Substitutions in a minibinder against an aldehyde-activating protein

The target is the aldehyde-activating protein from Rhodobacterales.

Target sequence: MTMAGTTEGGCLCGKVRYTLATAPECYGACHCGMCRKFSGGIELGLEVPPGGITWTGEENIGTFSSSEWAERGFCKLCGSSLYWKLTAEGPMQGLLSLSAGSLDSLEGLTFNNEVYVDHMQGDHAFADNDKRNRMTEADVMAMVAAGGEAH

Starting binder sequence: MSKIRRLAMPGLRQFFMIDEEIGLDELMKLSREEIRRLLDNMYEYKLKMNIREGRIESEEEIEEFRRDFEELSEWVLDFIEKIKRRRQ

This is the structural model for those sequences.
């Protein structure tokens, strides 16, 4: 078992908690507008594969259908942003982008990527940015559109 | 799980979240062939990273990953076609 803070987390008020099946290795920042409005700042998130999370207090999770194939979850008691989840039926149904801030501890995790850096609002640059894979909208589109200069 | 972890490498989340930032209209402009090329590029990247990180070490594991990613790719293509038909 890994350290408890690395695999456990929850909302501010404690009414929603979770345990991850596998300790995460890294997290990244998303500077996009949707993430900014959902989290109230620069969203720090990490991937949790389908089946990789066990919840306590799930009845206290509110949801917002953010697209035809996804929902965003938050604690409806305290408002803590918790996740983006793929809801479309298929092999990756339940894939999460979990709020890294909801983990009890980020100790041991590597902050290794940023996306939509060209959408950054204000002077919110992170230190040591040369140590991360940093993608603009064009880089994301190139990764998606077959032939860009993604790192 | 090993299979899921191989497929869920960094970047996959961004692929599925693309319409939230770029807008669904832009995603719907891509032809099936264009989306397939994106998936092929993602396959090459993820194979390289899985090998680098030690999650894939043998020719058998490479072939396993290729089959798993092909299955995922077909699902993505069909899913996007389903969305396009619903919006027609």
């Amino acid at each position: 078992m890994t350290m408890a803070g690395t695999t456990e987390g929850g909302c501010l008020c404690g009414k929603v908690r979770y345990t991850l099946a596998t300790a995460p290795e890294c997290y990244g920042a998303c500077h996009c507008g949707m993430c900014r409005k959902f989290s109230g700042g620069i969203e720090l998130g990490l991937e949790v594969p389908p089946g990789g999370i066990t919840w306590t207090g799930e009845e206290n999770i509110g949801t917002f259908s953010s697209s035809e194939w996804a929902e965003r979850g938050f604690c409806k008691l305290c408002g803590s942003s918790l996740y983006w989840k793929l809801t479309a039926e298929g092999p990756m149904q339940g894939l999460l982008s979990l709020s890294a801030g909801s983990l009890d501890s980020l100790e041991g995790l590597t902050f290794n990527n940023e996306v939509y850096v060209d959408h950054m609002q204000g002077d919110h640059a992170f230190a040591d940015n040369d140590k991360r894979n940093r993608m603009t909208e064009a880089d994301v589109m190139a990764m998606v559109a077959a032939g860009g200069e993604a790192h | 799980m090993s299979k899921i972890r191989r497929l869920a490498m960094p970047g996959l989340r961004q692929f599925f979240m693309i319409d939230e930032e770029i807008g669904l209209d832009e995603l719907m402009k891509l032809s099936r062939e264009e989306i397939r090329r994106l998936l092929d590029n993602m396959y090459e990247y993820k194979l390289k990273m899985n090998i680098r990180e030690g999650r894939i070490e043998s020719e058998e594991e490479i072939e396993e990953f290729r089959r798993d990613f092909e299955e995922l790719s077909e699902w993505v293509l069909d899913f996007i076609e389903k969305i396009k038909r619903r919006r027609q």

Every structure and every effect on binding described here is predicted by computation rather than measured.

Trial 1. E21→M, in the binder's first helix, ranks about the same as the starting design. The start has no reliably modelled position on the target, whereas the variant places M21 against target C32 and Y116. An uncharged side chain thus finds partners here, but without a better ranking, and the start remains the running best.

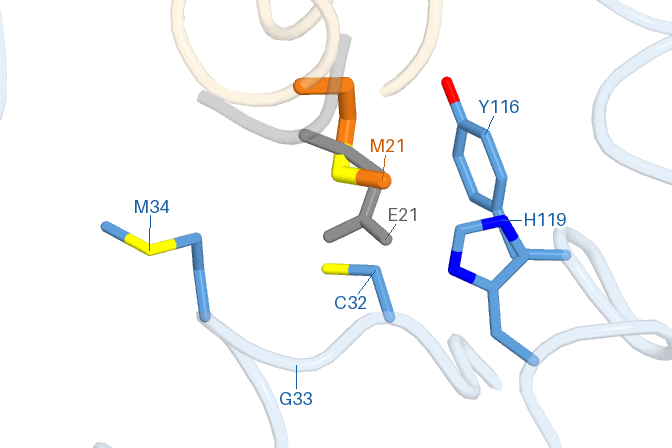
E21→M near target C32, M34 and Y116, with the old side chain in gray, the new one in orange and target residues in blue. Throughout, dashed lines are the polar contacts of just the one model drawn; only those that persist from model to model count as bonds in the text.

Trial 2. W75→I, in the binder's fourth helix, is inferior by the score and is dropped. Neither design can be placed on the target with confidence, so contacts cannot explain the result. One possibility is that a small branched side chain cannot replace the broad surface of the indole ring.

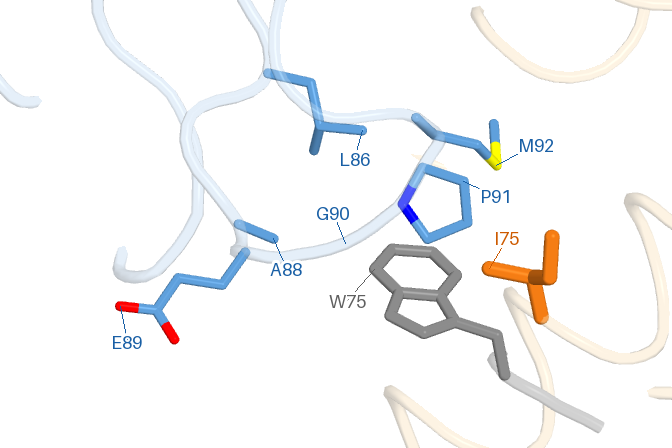
W75→I beside target L86, A88, P91 and M92.

Trial 3. With R5→H, near the beginning of the binder's first helix, predicted affinity is essentially unchanged. A long, positive side chain gives way to a shorter, mostly neutral ring, but the binder's placement stays uncertain and no contacts can be assigned. R5 is retained.

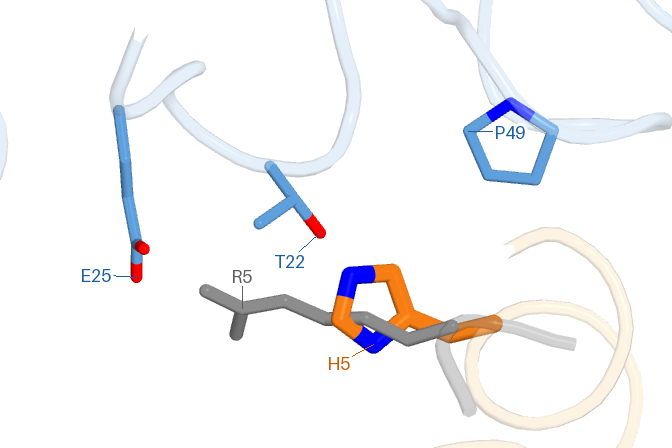
R5→H with target T22, E25 and P49.

Trial 4. R5→A also ranks level with the running best, again without a dependable model of the complex. Alanine removes the charge and most of the side chain. Together with the histidine result, this suggests that binder R5 neither helps nor hinders much in the starting design.

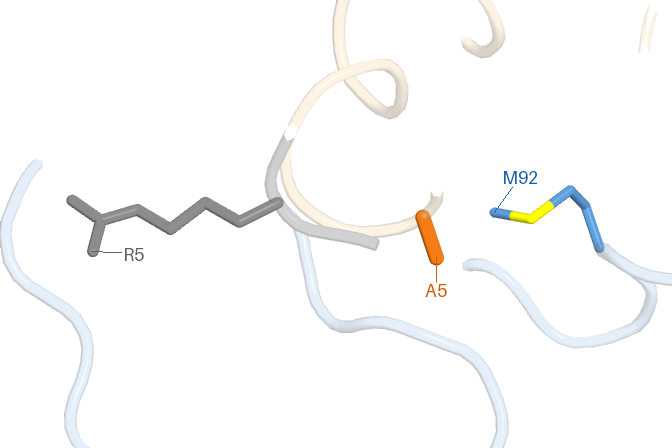
R5→A near target M92, with the old binder laid onto the new pose.

Trial 5. R86→H, late in the binder's fourth helix, makes no appreciable difference to the score. The complex is uncertain both before and after, so there are no contacts to compare. Giving up this positive charge does not settle the binder on the target, and the start is still the running best.

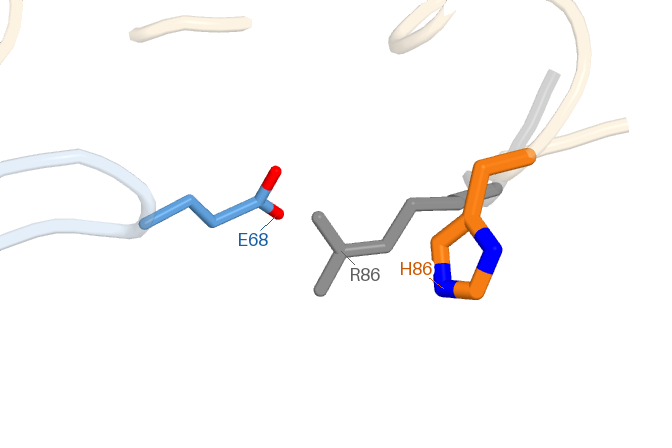
R86→H near target E68.

Trial 6. The E21→Q variant is predicted to bind more tightly and becomes the running best. The binder now has a well-defined position, with Q21 resting against target C32 and Y116. Glutamine keeps the shape of glutamate without its negative charge, which may be unwelcome here. Charge removal cannot be the whole explanation, since methionine reaches the same residues without ranking better. The polar amide may suit this site, although the contacts do not show why.

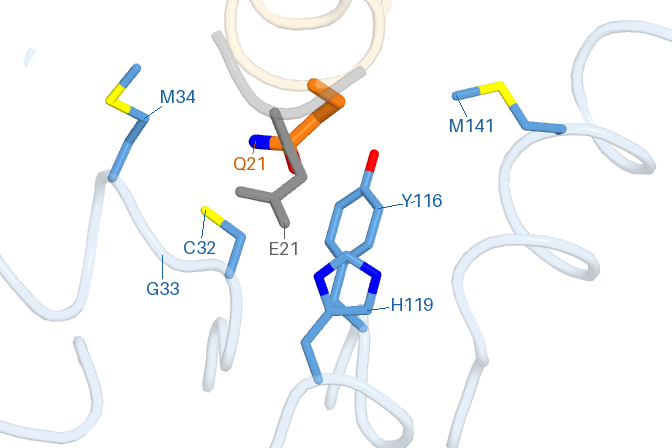
E21→Q among target C32, M34, Y116 and M141.

Trial 7. F79→L + I83→E, both in the binder's fourth helix, ranks worse and is set aside. In the running best, binder F79 lies against target W69 and A88, while binder I83 just grazes target E68. The variant loses its reliable placement. A new glutamate beside target E68 could cause charge repulsion, and leucine offers less surface than phenylalanine, but this trial cannot separate the two effects.

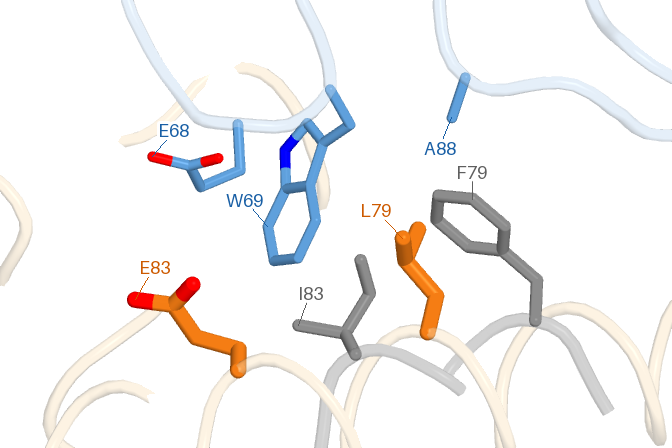
F79→L + I83→E facing target E68, W69 and A88.

Trial 8. M42→L, in the binder's third helix, leaves predicted affinity about where it is. Methionine contacts target V144, and leucine contacts both M143 and V144. This nonpolar stretch of target helix seems to accept either hydrophobic side chain. The added contact brings no evident benefit, so M42 stays.

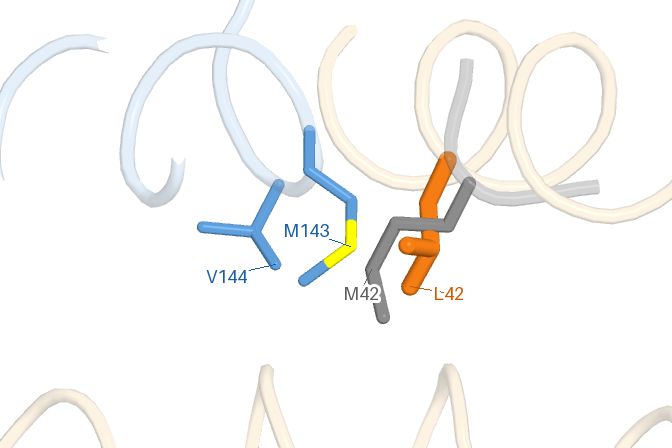
M42→L beside target M143 and V144.

Trial 9. Predicted affinity is lower with N41→K, also in the third helix. Binder N41 only brushes target M143, A146 and G147, and with lysine the complex can no longer be modelled confidently. Those target side chains offer no counter-charge, so a long, positive residue may be poorly accommodated. The running best keeps N41.

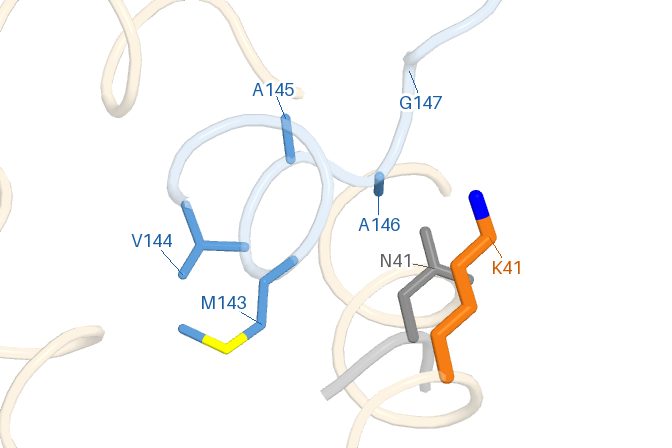
N41→K along the target segment from M143 to G147.

Trial 10. L38→V, in the binder's third helix, scores on a par with the running best and is not adopted. The smaller valine still meets target V144 and A145, but the binder shifts. Binder I4 reaches target P49, binder E20 meets target S66, and binder Q21 forms a hydrogen bond to target Y116. Meanwhile binder M9 leaves target P50 and M92, and binder P10 leaves target E47. These gains and losses may roughly cancel.

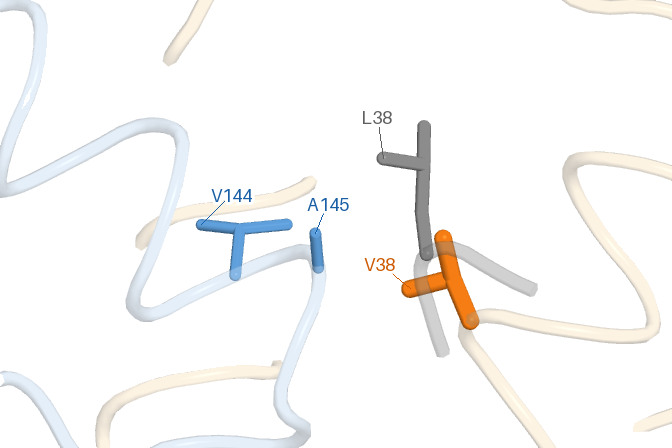
L38→V next to target V144 and A145.

Trial 11. R6→T + W75→N is predicted to bind far more weakly and is discarded. Binder R6, in the first helix, has only a glancing contact with target T22, but binder W75 spreads across a target loop at A88, G90, P91 and M92. The variant has no dependable placement. A small polar asparagine is unlikely to cover that loop as tryptophan does, which agrees with the poorer ranking of isoleucine in trial 2. A contribution from R6→T cannot be excluded.

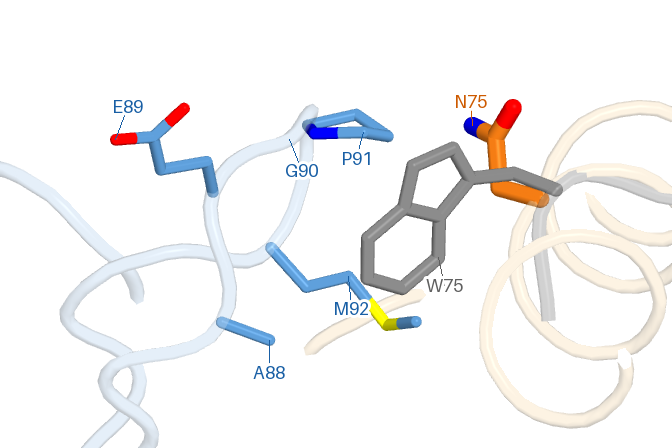
W75→N by target A88, G90, P91 and M92, with the variant laid onto the earlier design's pose.

Trial 12. P10→N + F79→L is far superior by the score, and both substitutions join Q21 in the running best. Binder N10 contacts target E47, as proline does, while binder L79 keeps target A88 but gives up W69. Binder R13, I18 and D19 also lose their contacts with target W84, M141 and W69, respectively, so the contacts do not explain the gain. Proline lacks the backbone hydrogen needed for helical hydrogen bonding, and replacing it may steady the first helix. Neither substitution is tested alone, however, and F79→L also belongs to the poorer variant of trial 7.

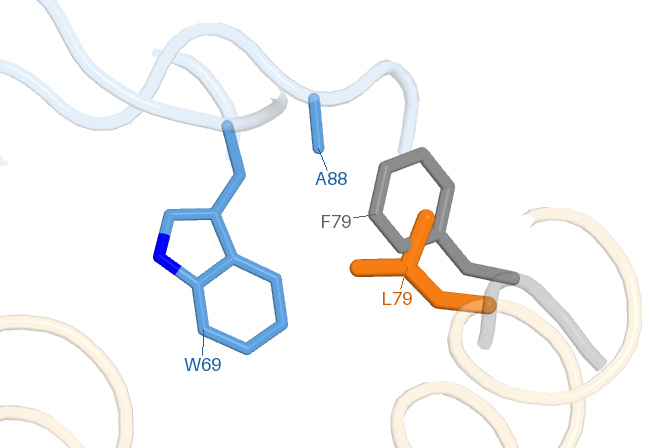
F79→L beside target W69 and A88.

Trial 13. L38→I + N41→Y ranks about equal to the running best and is not carried forward. Binder position 38 trades light contact with target V144 and A145 for packing against M143, and position 41 moves from target G147 to A142. Binder R13 gains target W84 and S97, and binder D19 gains target W69, while binder Y45 loses target M143. The third helix seems able to meet this surface in several comparable ways. Bulky tyrosine is tolerated in this pair, hinting that size alone does not explain the result with lysine.

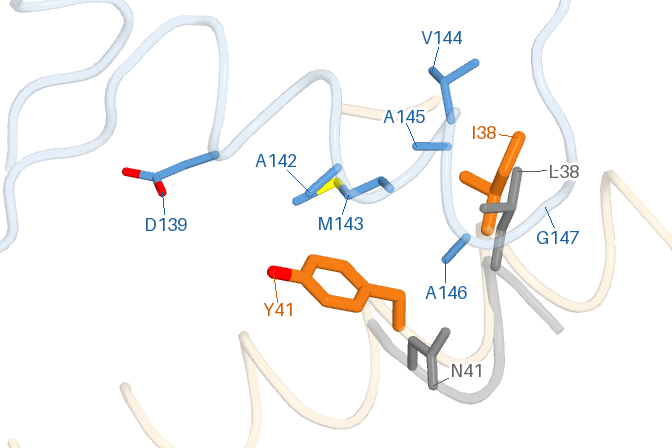
L38→I + N41→Y near target A142, M143, V144, A145 and G147.

Trial 14. R6→L has little effect on predicted affinity, so R6 remains. Both side chains lie against target P49, and in the variant binder R13 and I80 pick up target W84 and W69, respectively. A proline ring can pack against either leucine or the hydrocarbon stem of arginine, which suggests that the charge at binder position 6 is dispensable.

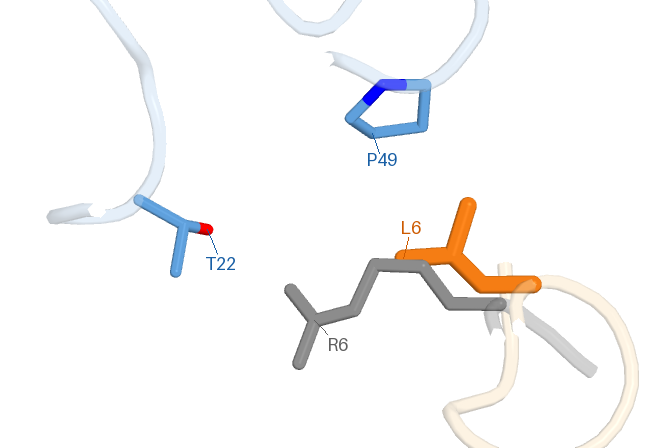
R6→L with target T22 and P49.

Trial 15. R87→H, at the end of the binder's fourth helix, ranks neither better nor worse and is not kept. The salt bridge to target E68 becomes a hydrogen bond. Elsewhere, binder R13 meets target W84, binder D19 meets target W69, and binder E20 hydrogen-bonds to target S66. Either a neutral polar partner is enough for target E68, or the other contacts offset the lost charge pair.

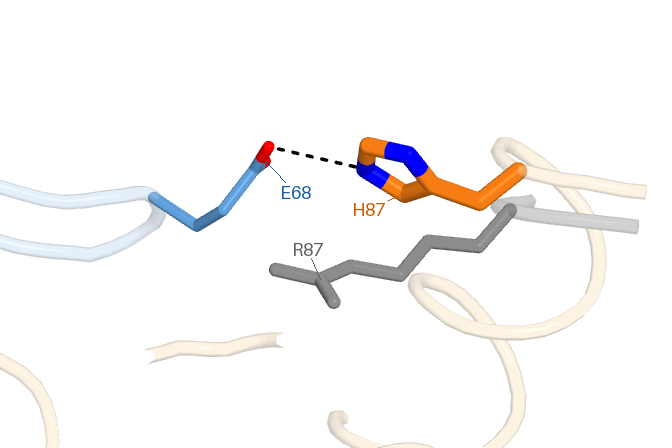
R87→H opposite target E68.

Trial 16. The Y45→W variant is predicted to bind about as tightly as the running best. Tyrosine, in the binder's third helix, rests on target M143, and the larger tryptophan extends to target M135 as well. There appears to be room for a bigger ring but little reward for it, and Y45 is retained.

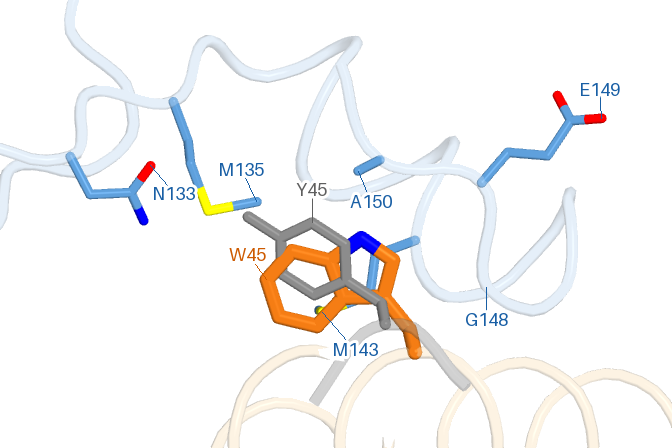
Y45→W near target N133, M135 and M143.

Trial 17. Predicted affinity is far higher with D19→W, in the binder's first helix, and this variant becomes the running best. Aspartate contacts target M34, whereas tryptophan lies against target W69. Binder R13 gains target W84, and binder E20 packs against and hydrogen-bonds to target S66. Binder F16 loses a backbone hydrogen bond to target W69, and binder L24 parts from target E68. Similar gains at binder R13 and E20 bring no advantage in trial 15, where aspartate also touches target W69. The likelier cause is therefore the broad aromatic ring, which can cover target W69 without the cost of burying a charge.

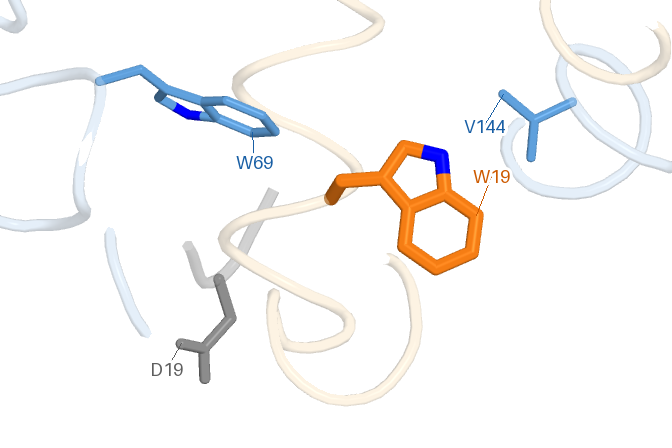
D19→W with target W69 and V144, with the old binder laid onto the new pose.

Trial 18. R6→K + E20→D, both in the binder's first helix, leaves the ranking essentially unchanged and is not adopted. Lysine only skims target P49, where arginine packs. Binder E20 packs against and hydrogen-bonds to target S66, S67, W69 and W84, while the shorter aspartate loses the packing and the bond to S66 but keeps the other bonds. Binder M9 gains target L95, and binder R13 loses target W84. The carboxylate's ability to accept hydrogen bonds may matter more than its exact reach.

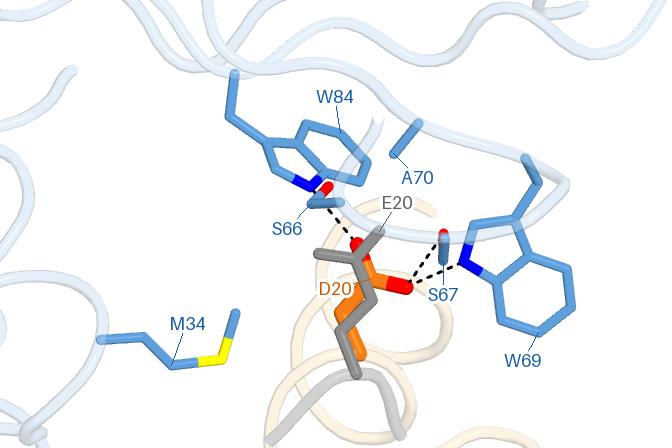
E20→D among target S66, S67, W69 and W84.

The best design overall is that of trial 17. It carries P10→N + D19→W + E21→Q + F79→L, ranks far better than the start and has a confidently predicted interface.

Final binder sequence: MSKIRRLAMNGLRQFFMIWEQIGLDELMKLSREEIRRLLDNMYEYKLKMNIREGRIESEEEIEEFRRDFEELSEWVLDLIEKIKRRRQ

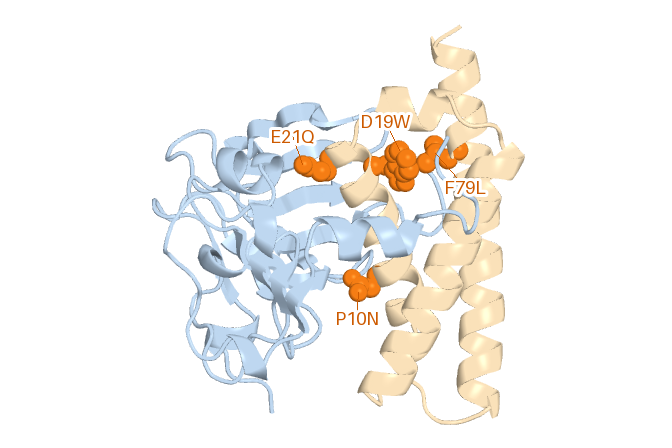
The whole final complex, with the target in pale blue, the binder in pale orange and the side chains that differ from the start as orange spheres.

The predictions favor a binder that surrounds target W69 and W84 with aromatic and hydrophobic side chains while supplying partners for their polar groups. The first helix does much of this work. Binder W19 lies against target W69, binder F16 spans target W69, W84, L86 and M92, and binder M17 meets target W84 and S97. A carboxylate at binder position 20 accepts hydrogen bonds from the target's serines and tryptophans, and binder R13 forms a salt bridge with target E47. Glutamine is preferred to glutamate at binder position 21, and the pair N10 and L79 to proline and phenylalanine. The roles of binder R13, F16 and M17 rest on modelled contacts alone.

In the fourth helix, the predictions favor tryptophan at binder position 75 to cover the target loop from A88 to M92, supported by nonpolar residues at 79 and 83 beside target W69. Either arginine or histidine at binder position 87 can partner target E68. The third helix meets the target around M143 and V144 and tolerates similar hydrophobic side chains at binder positions 38, 42 and 45, although extra contacts there bring no predicted gain. The changes to avoid are shrinking binder W75, placing lysine at position 41 and, less certainly, putting proline at position 10 or an acid at position 83 next to target E68.